# Fitting a minibinder to the helices of a WYL domain-containing protein

The surface this binder covers is mostly helical, with leucines and aromatic rings lying beside a pair of acidic side chains. It belongs to a WYL domain-containing protein from Lactobacillales, and the binder is a 69-residue miniprotein that meets it with two helices.

Target sequence: MSSSALRLLDLYQTLLAGATVSKATFAQKYEVNLRTIQRDLADIRDFITTNQLDLVLKYQADTKEYHFEGSNMSFGKADILALIKILLASRAFNSTETTKMCRLLLALLPTDEEKNELTRIIKNELSNYVPLQHKKALLSPLWDFSRYIERKQTLDILYTNQQGEQFDRTIIPQAIIFSDYYFYIVSYDVKKEQARFYRLDRILSWEPATTKISLTHKDRFEDGLLRKHIQYMTPGNLIKIKFEFTGILEAALDRFPNSKVLTQKENFAVLEVETMDNGAMMWLLSQGARVKVLAPQAFKAKMHQEIAKMLANYQ

Starting binder: HNSNRFLSPGEKRRVAEEFTATAQRILREFAAVDAEHRRRGSEATKREMRRIKQALLQAFTDNHQAQRR

Backbone model:
């Protein structure tokens, strides 16, 4: 077997794996002069150029090392591990889609050693993955709706609610948001003058509508702004809530990123936040006795009514 | 169909076996072409050296891309 062929392959594979190479190191390894390694690198560059590969052979004069730059040189083990952990924790995709995406992400690692190491690390969590009850494939619909949003395409949809009731809607998709296990299609409802949130897995069918929904500039919205004001993707009214909190303040600030801390003492704070009322109520109730709503009075009354119902269940 | 985008473990084994057979054939030819080029040093043998280097790098590139699928 030709030593020059093996040398050329070793050099090329080292570069493809995302490692750096030194002419001096390879010349010593194969007991050849530096000019021989320079010729090998020239042959590799000729191959890349001739075949229009998405790779560039770069030289760093200060280290005297070569490396490839291309599509996957920025991903490390920690990057891929973090993405896989978030993907699995989300439970957003069915088992088939989740397994495929994990394998694709692992394939971005430069060596089989790294792929095998991460495969071992995630094996138990992946094998015990619990998908959501609907089990629907969402990747293709996600892409389709991203295109409808870009095109400002009005759709006629068949939608099912939580009770299984089906109804027709004409919507204009404006954003895709992920929250609390689900993807939502956000559309402005001109008649009700509010945002509507449609779970992607509950859109049974869709087709381009012949009727066009006209939006004014003020009716449009941005994904980033929505996240500041909306909890649990529940429709409701935007209100300003003031509450006392005796829990961990950081948790309240993470839940309500646009809140103001009006008072802060050891183990006590007063917060004010402009947010959607129904979603905020769900979180505030989850905190139990650590929360006391101060304002507005109508919202305080709703809290009292729900707490009274909860108490009655234990009487 | 996403078969061109990633492969099952069984498909990856088959690709690796095909690569091994292809690489062994190319490596034998490389040795013969290299010996002739060292002997003659002609423009014709230079072109054959470039061809066989390209074939070797292409086979490895194809295998690398298949392993990522």
């Amino acid at each position: 077997m030709s030593s020059s062929a093996l040398r050329l392959l070793d050099l090329y594979q080292t570069l493809l794996a995302g490692a750096t190479v030194s002419k001096a190191t390879f010349a010593q390894k194969y007991e050849v002069n530096l000019r021989t390694i320079q010729r090998d690198l020239a042959d590799i560059r000729d191959f890349i150029t001739t075949n229009q590969l998405d790779l560039v052979l770069k030289y760093q004069a200060d280290t005297k090392e070569y490396h490839f730059e291309g599509s996957n040189m920025s991903f490390g083990k920690a990057d891929i591990l973090a993405l896989i952990k978030i993907l699995l924790a989300s439970r957003a995709f069915n088992s088939t889609e989740t397994t495929k995406m994990c394998r694709l992400l692992l394939a971005l690692l430069p060596t089989d050693e790294e792929k095998n190491e991460l495969t071992r690390i995630i094996k138990n969590e992946l094998s015990n993955y619990v998908p959501l009850q609907h089990k629907k494939a969402l990747l293709s619909p996600l892409w389709d709706f991203s295109r409808y949003i870009e095109r400002k395409q009005t759709l006629d949809i068949l939608y099912t609610n939580q009770q299984g009731e089906q109804f027709d809607r004409t919507i204009i998709p404006q954003a895709i948001i992920f929250s609390d296990y689900y993807f939502y299609i956000v559309s402005y409802d001109v008649k009700k003058e509010q945002a509507r949130f449609y779970r992607l897995d509950r859109i049974l069918s869709w087709e381009p509508a012949t009727t066009k929904i006209s939006l004014t500039h003020k009716d449009r919205f941005e994904d980033g702004l929505l996240r500041k004001h909306i909890q649990y993707m529940t429709p409701g009214n935007l209100i300003k809530i003031k509450f006392e909190f005796t829990g961990i303040l950081e948790a309240a600030l993470d839940r309500f990123p646009n809140s103001k801390v009006l008072t802060q003492k050891e183990n006590f704070a007063v917060l004010e936040v402009e947010t959607m009322d129904n979603g905020a109520m769900m979180w505030l109730l989850s905190q139990g006795a650590r929360v006391k709503v101060l304002a507005p009075q109508a919202f305080k009354a709703k809290m009292h009514q729900e707490i009274a119902k909860m108490l009655a269940n234990y009487q | 169909h996403n078969s061109n985008r990633f492969l099952s473990p069984g498909e990856k084994r088959r690709v690796a076996e095909e690569f091994t057979a292809t690489a062994q054939r190319i490596l034998r030819e490389f040795a013969a072409v290299d010996a002739e080029h060292r002997r003659r040093g002609s423009e014709a043998t230079k072109r054959e050296m470039r061809r066989i280097k390209q074939a070797l790098l292409q086979a490895f590139t194809d295998n690398h891309q298949a392993q990522r699928r």

At the start, the binder's second helix supplies most of the contacts, facing the target's Leu8, Leu9, Tyr12 and Phe47 as well as the acidic Asp43 and Asp46. All structures here are predictions, and every effect on binding is computed from them rather than measured. Each mutant makes one replacement in the running best and is compared with it.

## 1. L56T

With L56T, in the binder's second helix, predicted affinity falls sharply. Leu56 rests against the target's Ala5 and Leu9, whereas the threonine mutant cannot be placed reliably on the target. Threonine is shorter, more polar and less suited to a helix, so it may harm both the contact and the structure behind it. The starting design remains the running best.

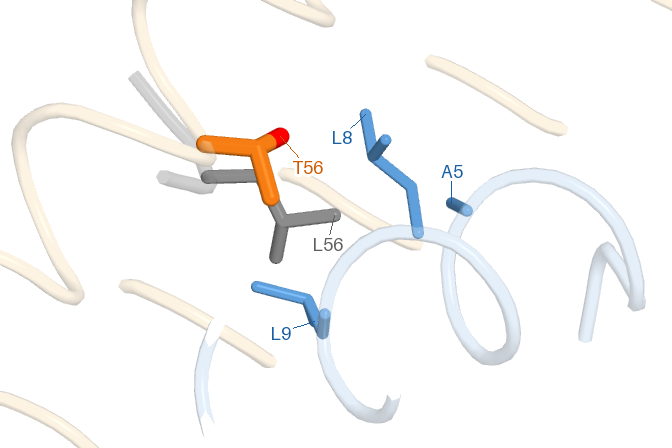
L56T beside the target's Ala5, Leu8 and Leu9, with the old side chain in gray, the new one in orange and target residues in blue. Each close-up shows one of several predicted models, with close polar atoms joined by dashes; a bond that most other predictions lack is treated as absent in the text.

## 2. A31V

The A31V mutant is expected to be a much weaker binder. Ala31, in the first helix, has no consistent contact with the target, yet valine leaves the whole complex uncertain. Direct contacts do not explain this, though a branched side chain might disturb the binder's own fold. Alanine stays.

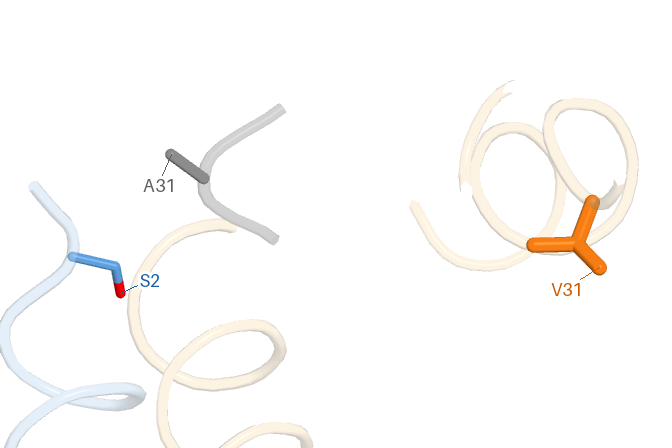
A31V, overlaid on the earlier design's pose, near the target's Ser2.

## 3. Q54F

Q54F is predicted to strengthen binding. From the second helix, Gln54 hydrogen-bonds to the target's Asp46 and Asn51 and leans on Phe47. Phenylalanine gives up those bonds and lies against the target's Asp46, Phe47 and Thr50. Covering this patch with a broad ring is probably worth more than hydrogen bonds that water could also supply. This mutant becomes the running best.

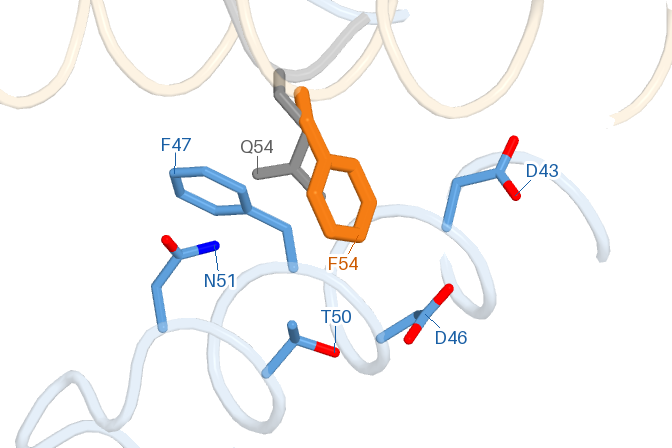
Q54F among the target's Asp43, Asp46, Phe47, Thr50 and Asn51.

## 4. Q58F

One helical turn along, Q58F is predicted to weaken binding greatly. Gln58 touches the target's Phe47, and the new ring keeps that contact while also reaching Asn51. However, the binder's Leu57 loses touch with the target's Ile44, which suggests that the extra bulk unsettles the neighboring packing. Gln58 is retained.

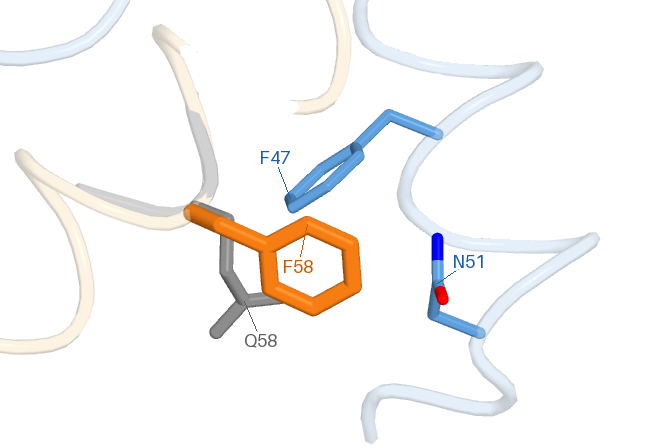
Q58F with the target's Phe47 and Asn51, the old binder overlaid on the new pose.

## 5. I26L

Predicted affinity rises with I26L, in the first helix. Neither side chain holds a steady contact with the target, so the effect appears indirect, perhaps because leucine sits more comfortably in a helix.

Elsewhere, the binder's Leu27 now meets the target's Leu6, its Arg50 gains a salt bridge to Asp43, and its Lys53 hydrogen-bonds to Ser4. Some contacts lapse, including the hydrogen bond from the binder's Arg50 to the target's Thr50. The running best now carries I26L and Q54F.

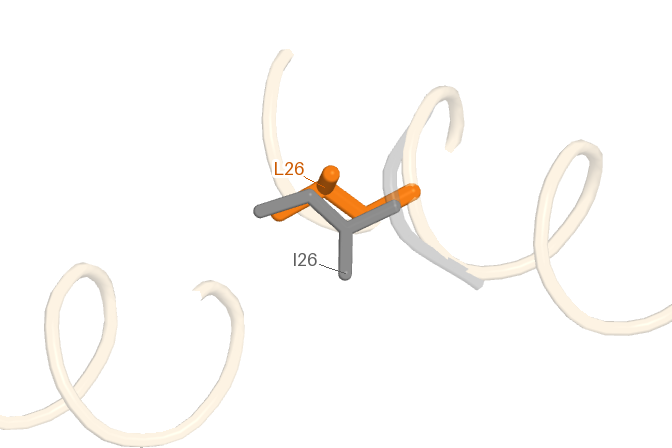
I26L, with no target residue close enough to be drawn.

## 6. L56F

L56F is expected to give a far weaker binder. In the running best, Leu56 only grazes the target's Ala5 and Leu9, but putting phenylalanine there yields no trustworthy bound arrangement. Being nonpolar is evidently not enough, and the ring may be too large for the space. The mutant is set aside.

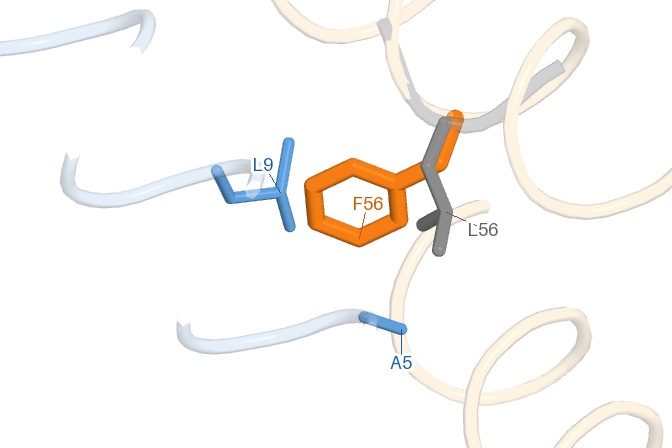
L56F, superimposed on the earlier design's pose, beside the target's Ala5 and Leu9.

## 7. R38E

R38E leaves predicted affinity essentially unchanged. Arg38, in the first helix, brushes the target's Met1, while glutamate finds no lasting partner. Tolerance of a charge reversal suggests that this position contributes little to the interface. The running best keeps its arginine.

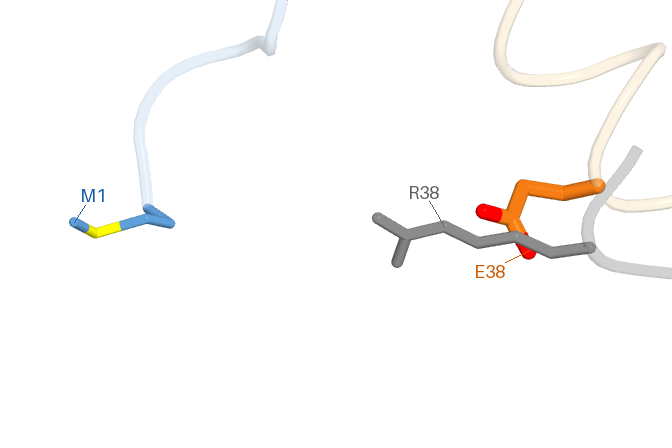
R38E near the target's Met1.

## 8. L56R

Predicted affinity drops steeply with L56R. Leucine's light contact with the target's Ala5 and Leu9 gives way to a complex that cannot be modelled with confidence. A long, charged side chain probably fits this nonpolar spot poorly. Together with threonine and phenylalanine, it suggests that both the shape and the oily character of leucine matter, and Leu56 stays.

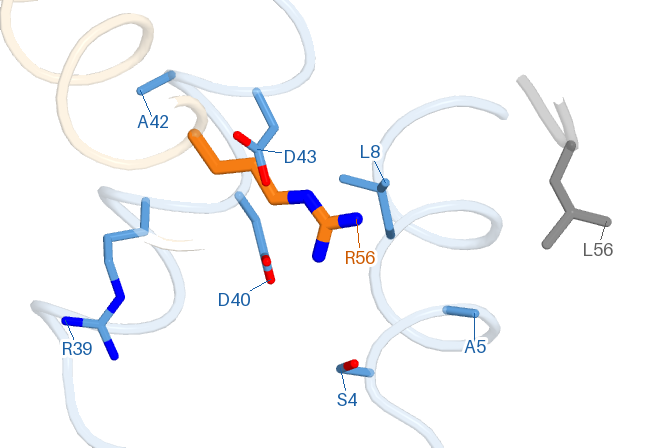
L56R, overlaid on the earlier design's pose, with target residues including Ala5, Leu8, Arg39 and Asp43.

## 9. L27F

The L27F mutant is expected to bind about as well as the running best. Leu27 reaches from the first helix to the target's Leu6, and phenylalanine extends that contact to Ala5 and Leu9. The binder's Leu57 and Arg68 also pick up the target's Leu9 and Asn72, respectively. The contacts do not explain why this wider footprint brings no gain, and the replacement is not carried forward.

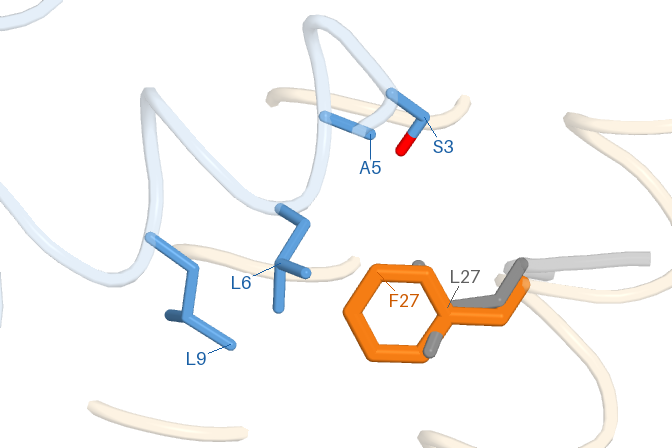
L27F with the target's Ser3, Ala5, Leu6 and Leu9.

## 10. F30M

F30M, also in the first helix, is predicted to weaken binding. Phe30 sits against the target's Ala5, whereas methionine meets Ser2. The binder's Lys53 loses its hold on the target's Ser4 and Ala5, although it gains a salt bridge to Asp43. The rigid ring may brace this corner better than a flexible chain does, and Phe30 remains.

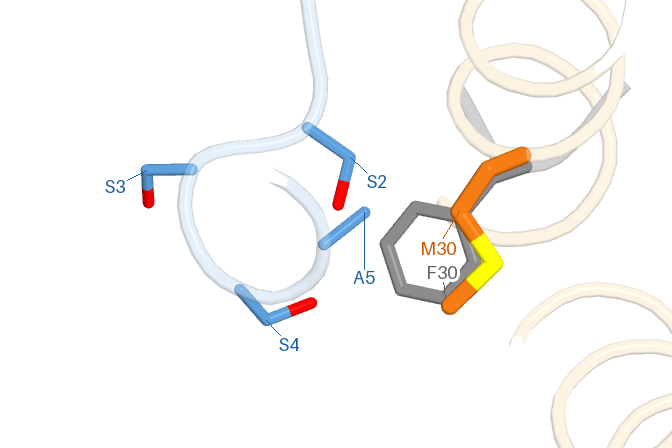
F30M alongside the target's Ser2, Ser3, Ser4 and Ala5.

## 11. L57F

With L57F, predicted affinity falls. Leu57, on the second helix, nestles among the target's Leu8, Tyr12 and Phe47. Phenylalanine keeps these partners and adds Ile44, but the polar contacts nearby rearrange. The target's Asp43 trades the binder's Arg50 for Lys53, which lets go of the target's Ser4. The larger ring seems to fit only at a cost to its neighbors, so leucine is kept.

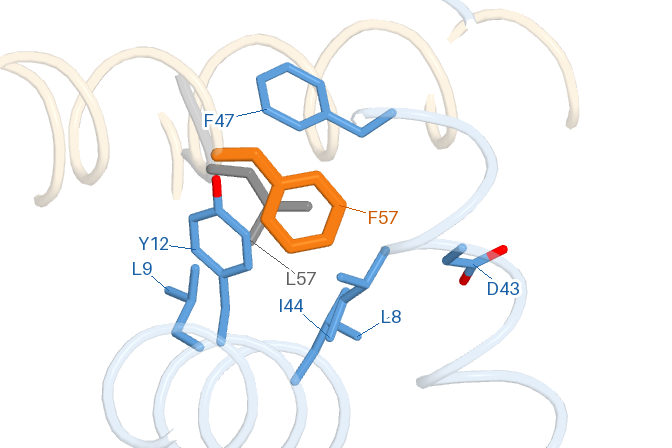
L57F among the target's Leu8, Leu9, Tyr12, Asp43, Ile44 and Phe47.

## 12. T61Y

T61Y is predicted to make little difference to binding. Thr61, in the second helix, hydrogen-bonds to the target's Tyr12, while tyrosine lies against the target's Leu53 and Leu55. The binder shifts, separating its Lys53 from the target's Ala5 and its Phe60 from Leu16. Gains and losses plausibly cancel, and Thr61 stays.

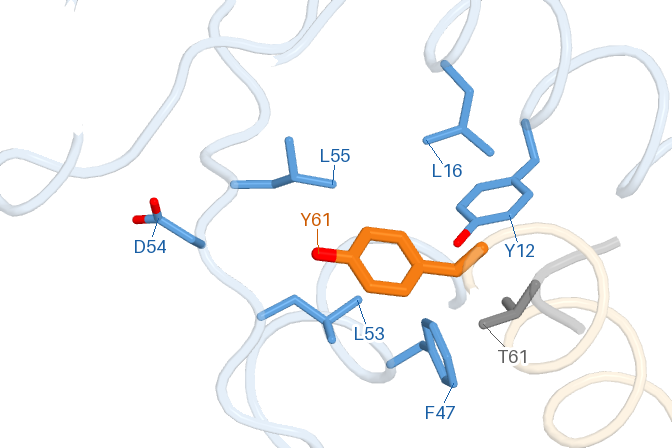
T61Y with target residues including Tyr12, Leu16, Leu53 and Leu55.

## 13. L57R

A much weaker binder is expected from L57R. Leucine occupies the hollow formed by the target's Leu8, Tyr12 and Phe47, and with arginine no dependable binding position emerges. The likely cause is the cost of burying a charge among largely nonpolar side chains. The running best is unchanged.

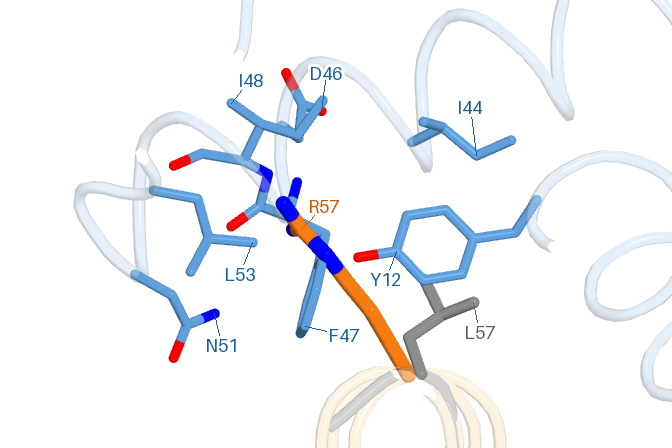
L57R, superimposed on the earlier design's pose, with target residues including Tyr12, Ile44 and Phe47.

## 14. F54D

F54D sends predicted affinity sharply down. In the running best, Phe54 covers the target's Asp43, Asp46 and Phe47, of which aspartate keeps only Phe47. The binder's Arg50 loses its salt bridge to Asp46, and its Lys53 leaves the target's Ala5. A small acid covers less surface and is probably repelled by the target's own aspartates. Phe54 is retained.

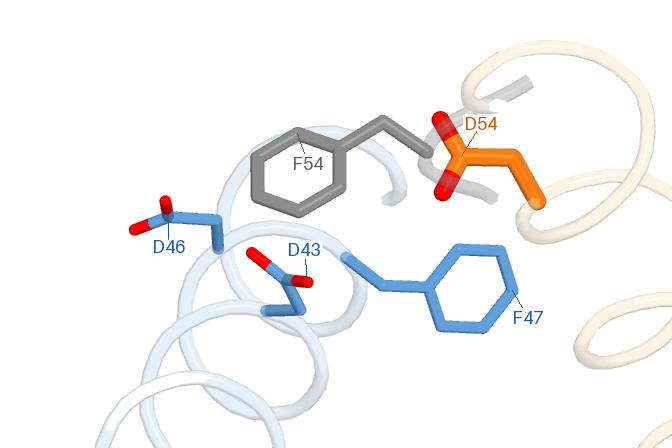
F54D facing the target's Asp43, Asp46 and Phe47.

## 15. L57E

L57E is predicted to weaken binding severely. Where leucine fits against the target's Leu8, Tyr12 and Phe47, glutamate leaves the binder's placement unresolved. Both signs of charge fare badly here, which points to a need for a nonpolar side chain. Leu57 stays.

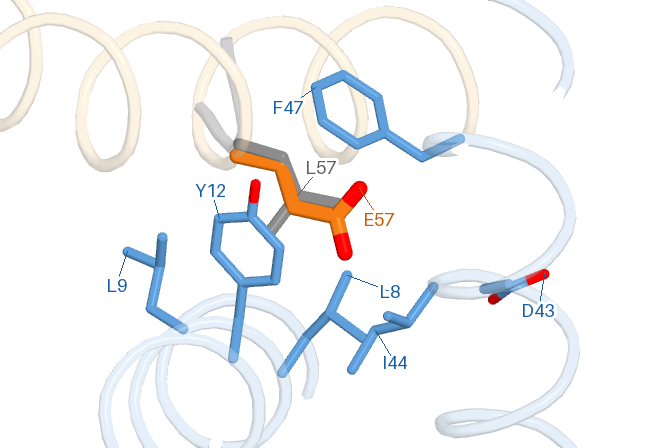
L57E, overlaid on the earlier design's pose, with target residues including Leu8, Tyr12, Asp43 and Phe47.

## 16. F60A

The F60A mutant is expected to be a stronger binder. Phe60, on the second helix, spans the target's Leu9, Tyr12, Gln13 and Leu16, while alanine touches only Tyr12. The binder settles into a new position, where its Phe6 meets the target's Lys100 and Arg103, and its Leu27 reaches Ala5. Despite its broad contacts, the ring may have been propping the binder away from a better overall fit. F60A joins the running best.

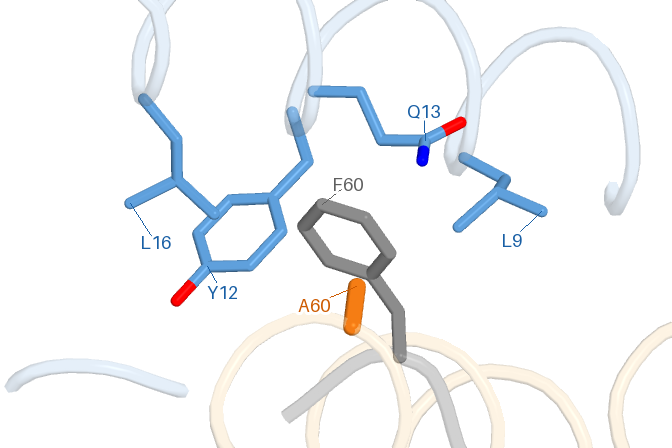
F60A beside the target's Leu9, Tyr12, Gln13 and Leu16.

## What this target wants from a binder

The best design overall combines I26L, Q54F and F60A. Its interface is modelled with confidence, and it is predicted to bind far more strongly than the start.

Final binder: HNSNRFLSPGEKRRVAEEFTATAQRLLREFAAVDAEHRRRGSEATKREMRRIKFALLQAATDNHQAQRR

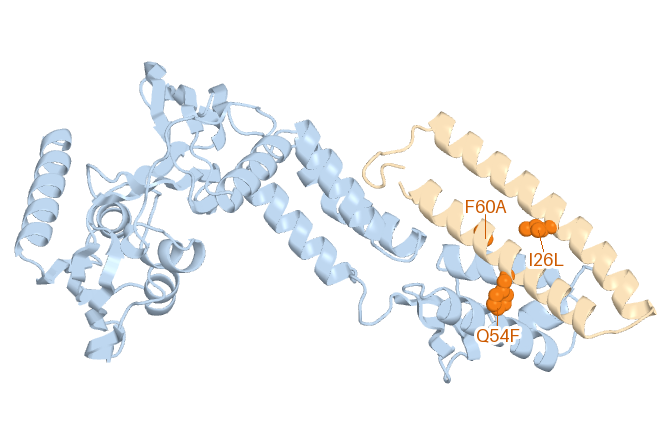
The whole final complex, with the target in pale blue, the binder in pale orange and the side chains that differ from the start as orange spheres.

The predictions favor a closely fitted nonpolar face on the binder's second helix. That means leucine at 56 beside the target's Ala5, leucine at 57 among Leu8, Tyr12 and Phe47, phenylalanine at 54 over Asp46 and Phe47, and a small alanine at 60. On the first helix, they prefer phenylalanine at 30, along with leucine at 26 and alanine at 31, both of which seem to act indirectly.

Polar contacts border this face in the final model. The binder's Arg50 pairs with the target's Asp43 and Asp46, while its Lys53 and Thr61 hydrogen-bond to Ser4 and Tyr12. Farther out, the binder's Phe6 lies against the helix bearing the target's Arg103, and its Arg68 pairs with Asp112. Of these binder residues, only Thr61 is tested by replacement.

The predictions disfavor charges at binder position 57, an acid at 54, threonine or arginine at 56, and bulky rings at 56, 57 or 58. Larger rings at 27 or 61 bring no clear benefit. On this surface, they favor side chains that let the whole binder sit well, even when a bigger one would touch more of the target.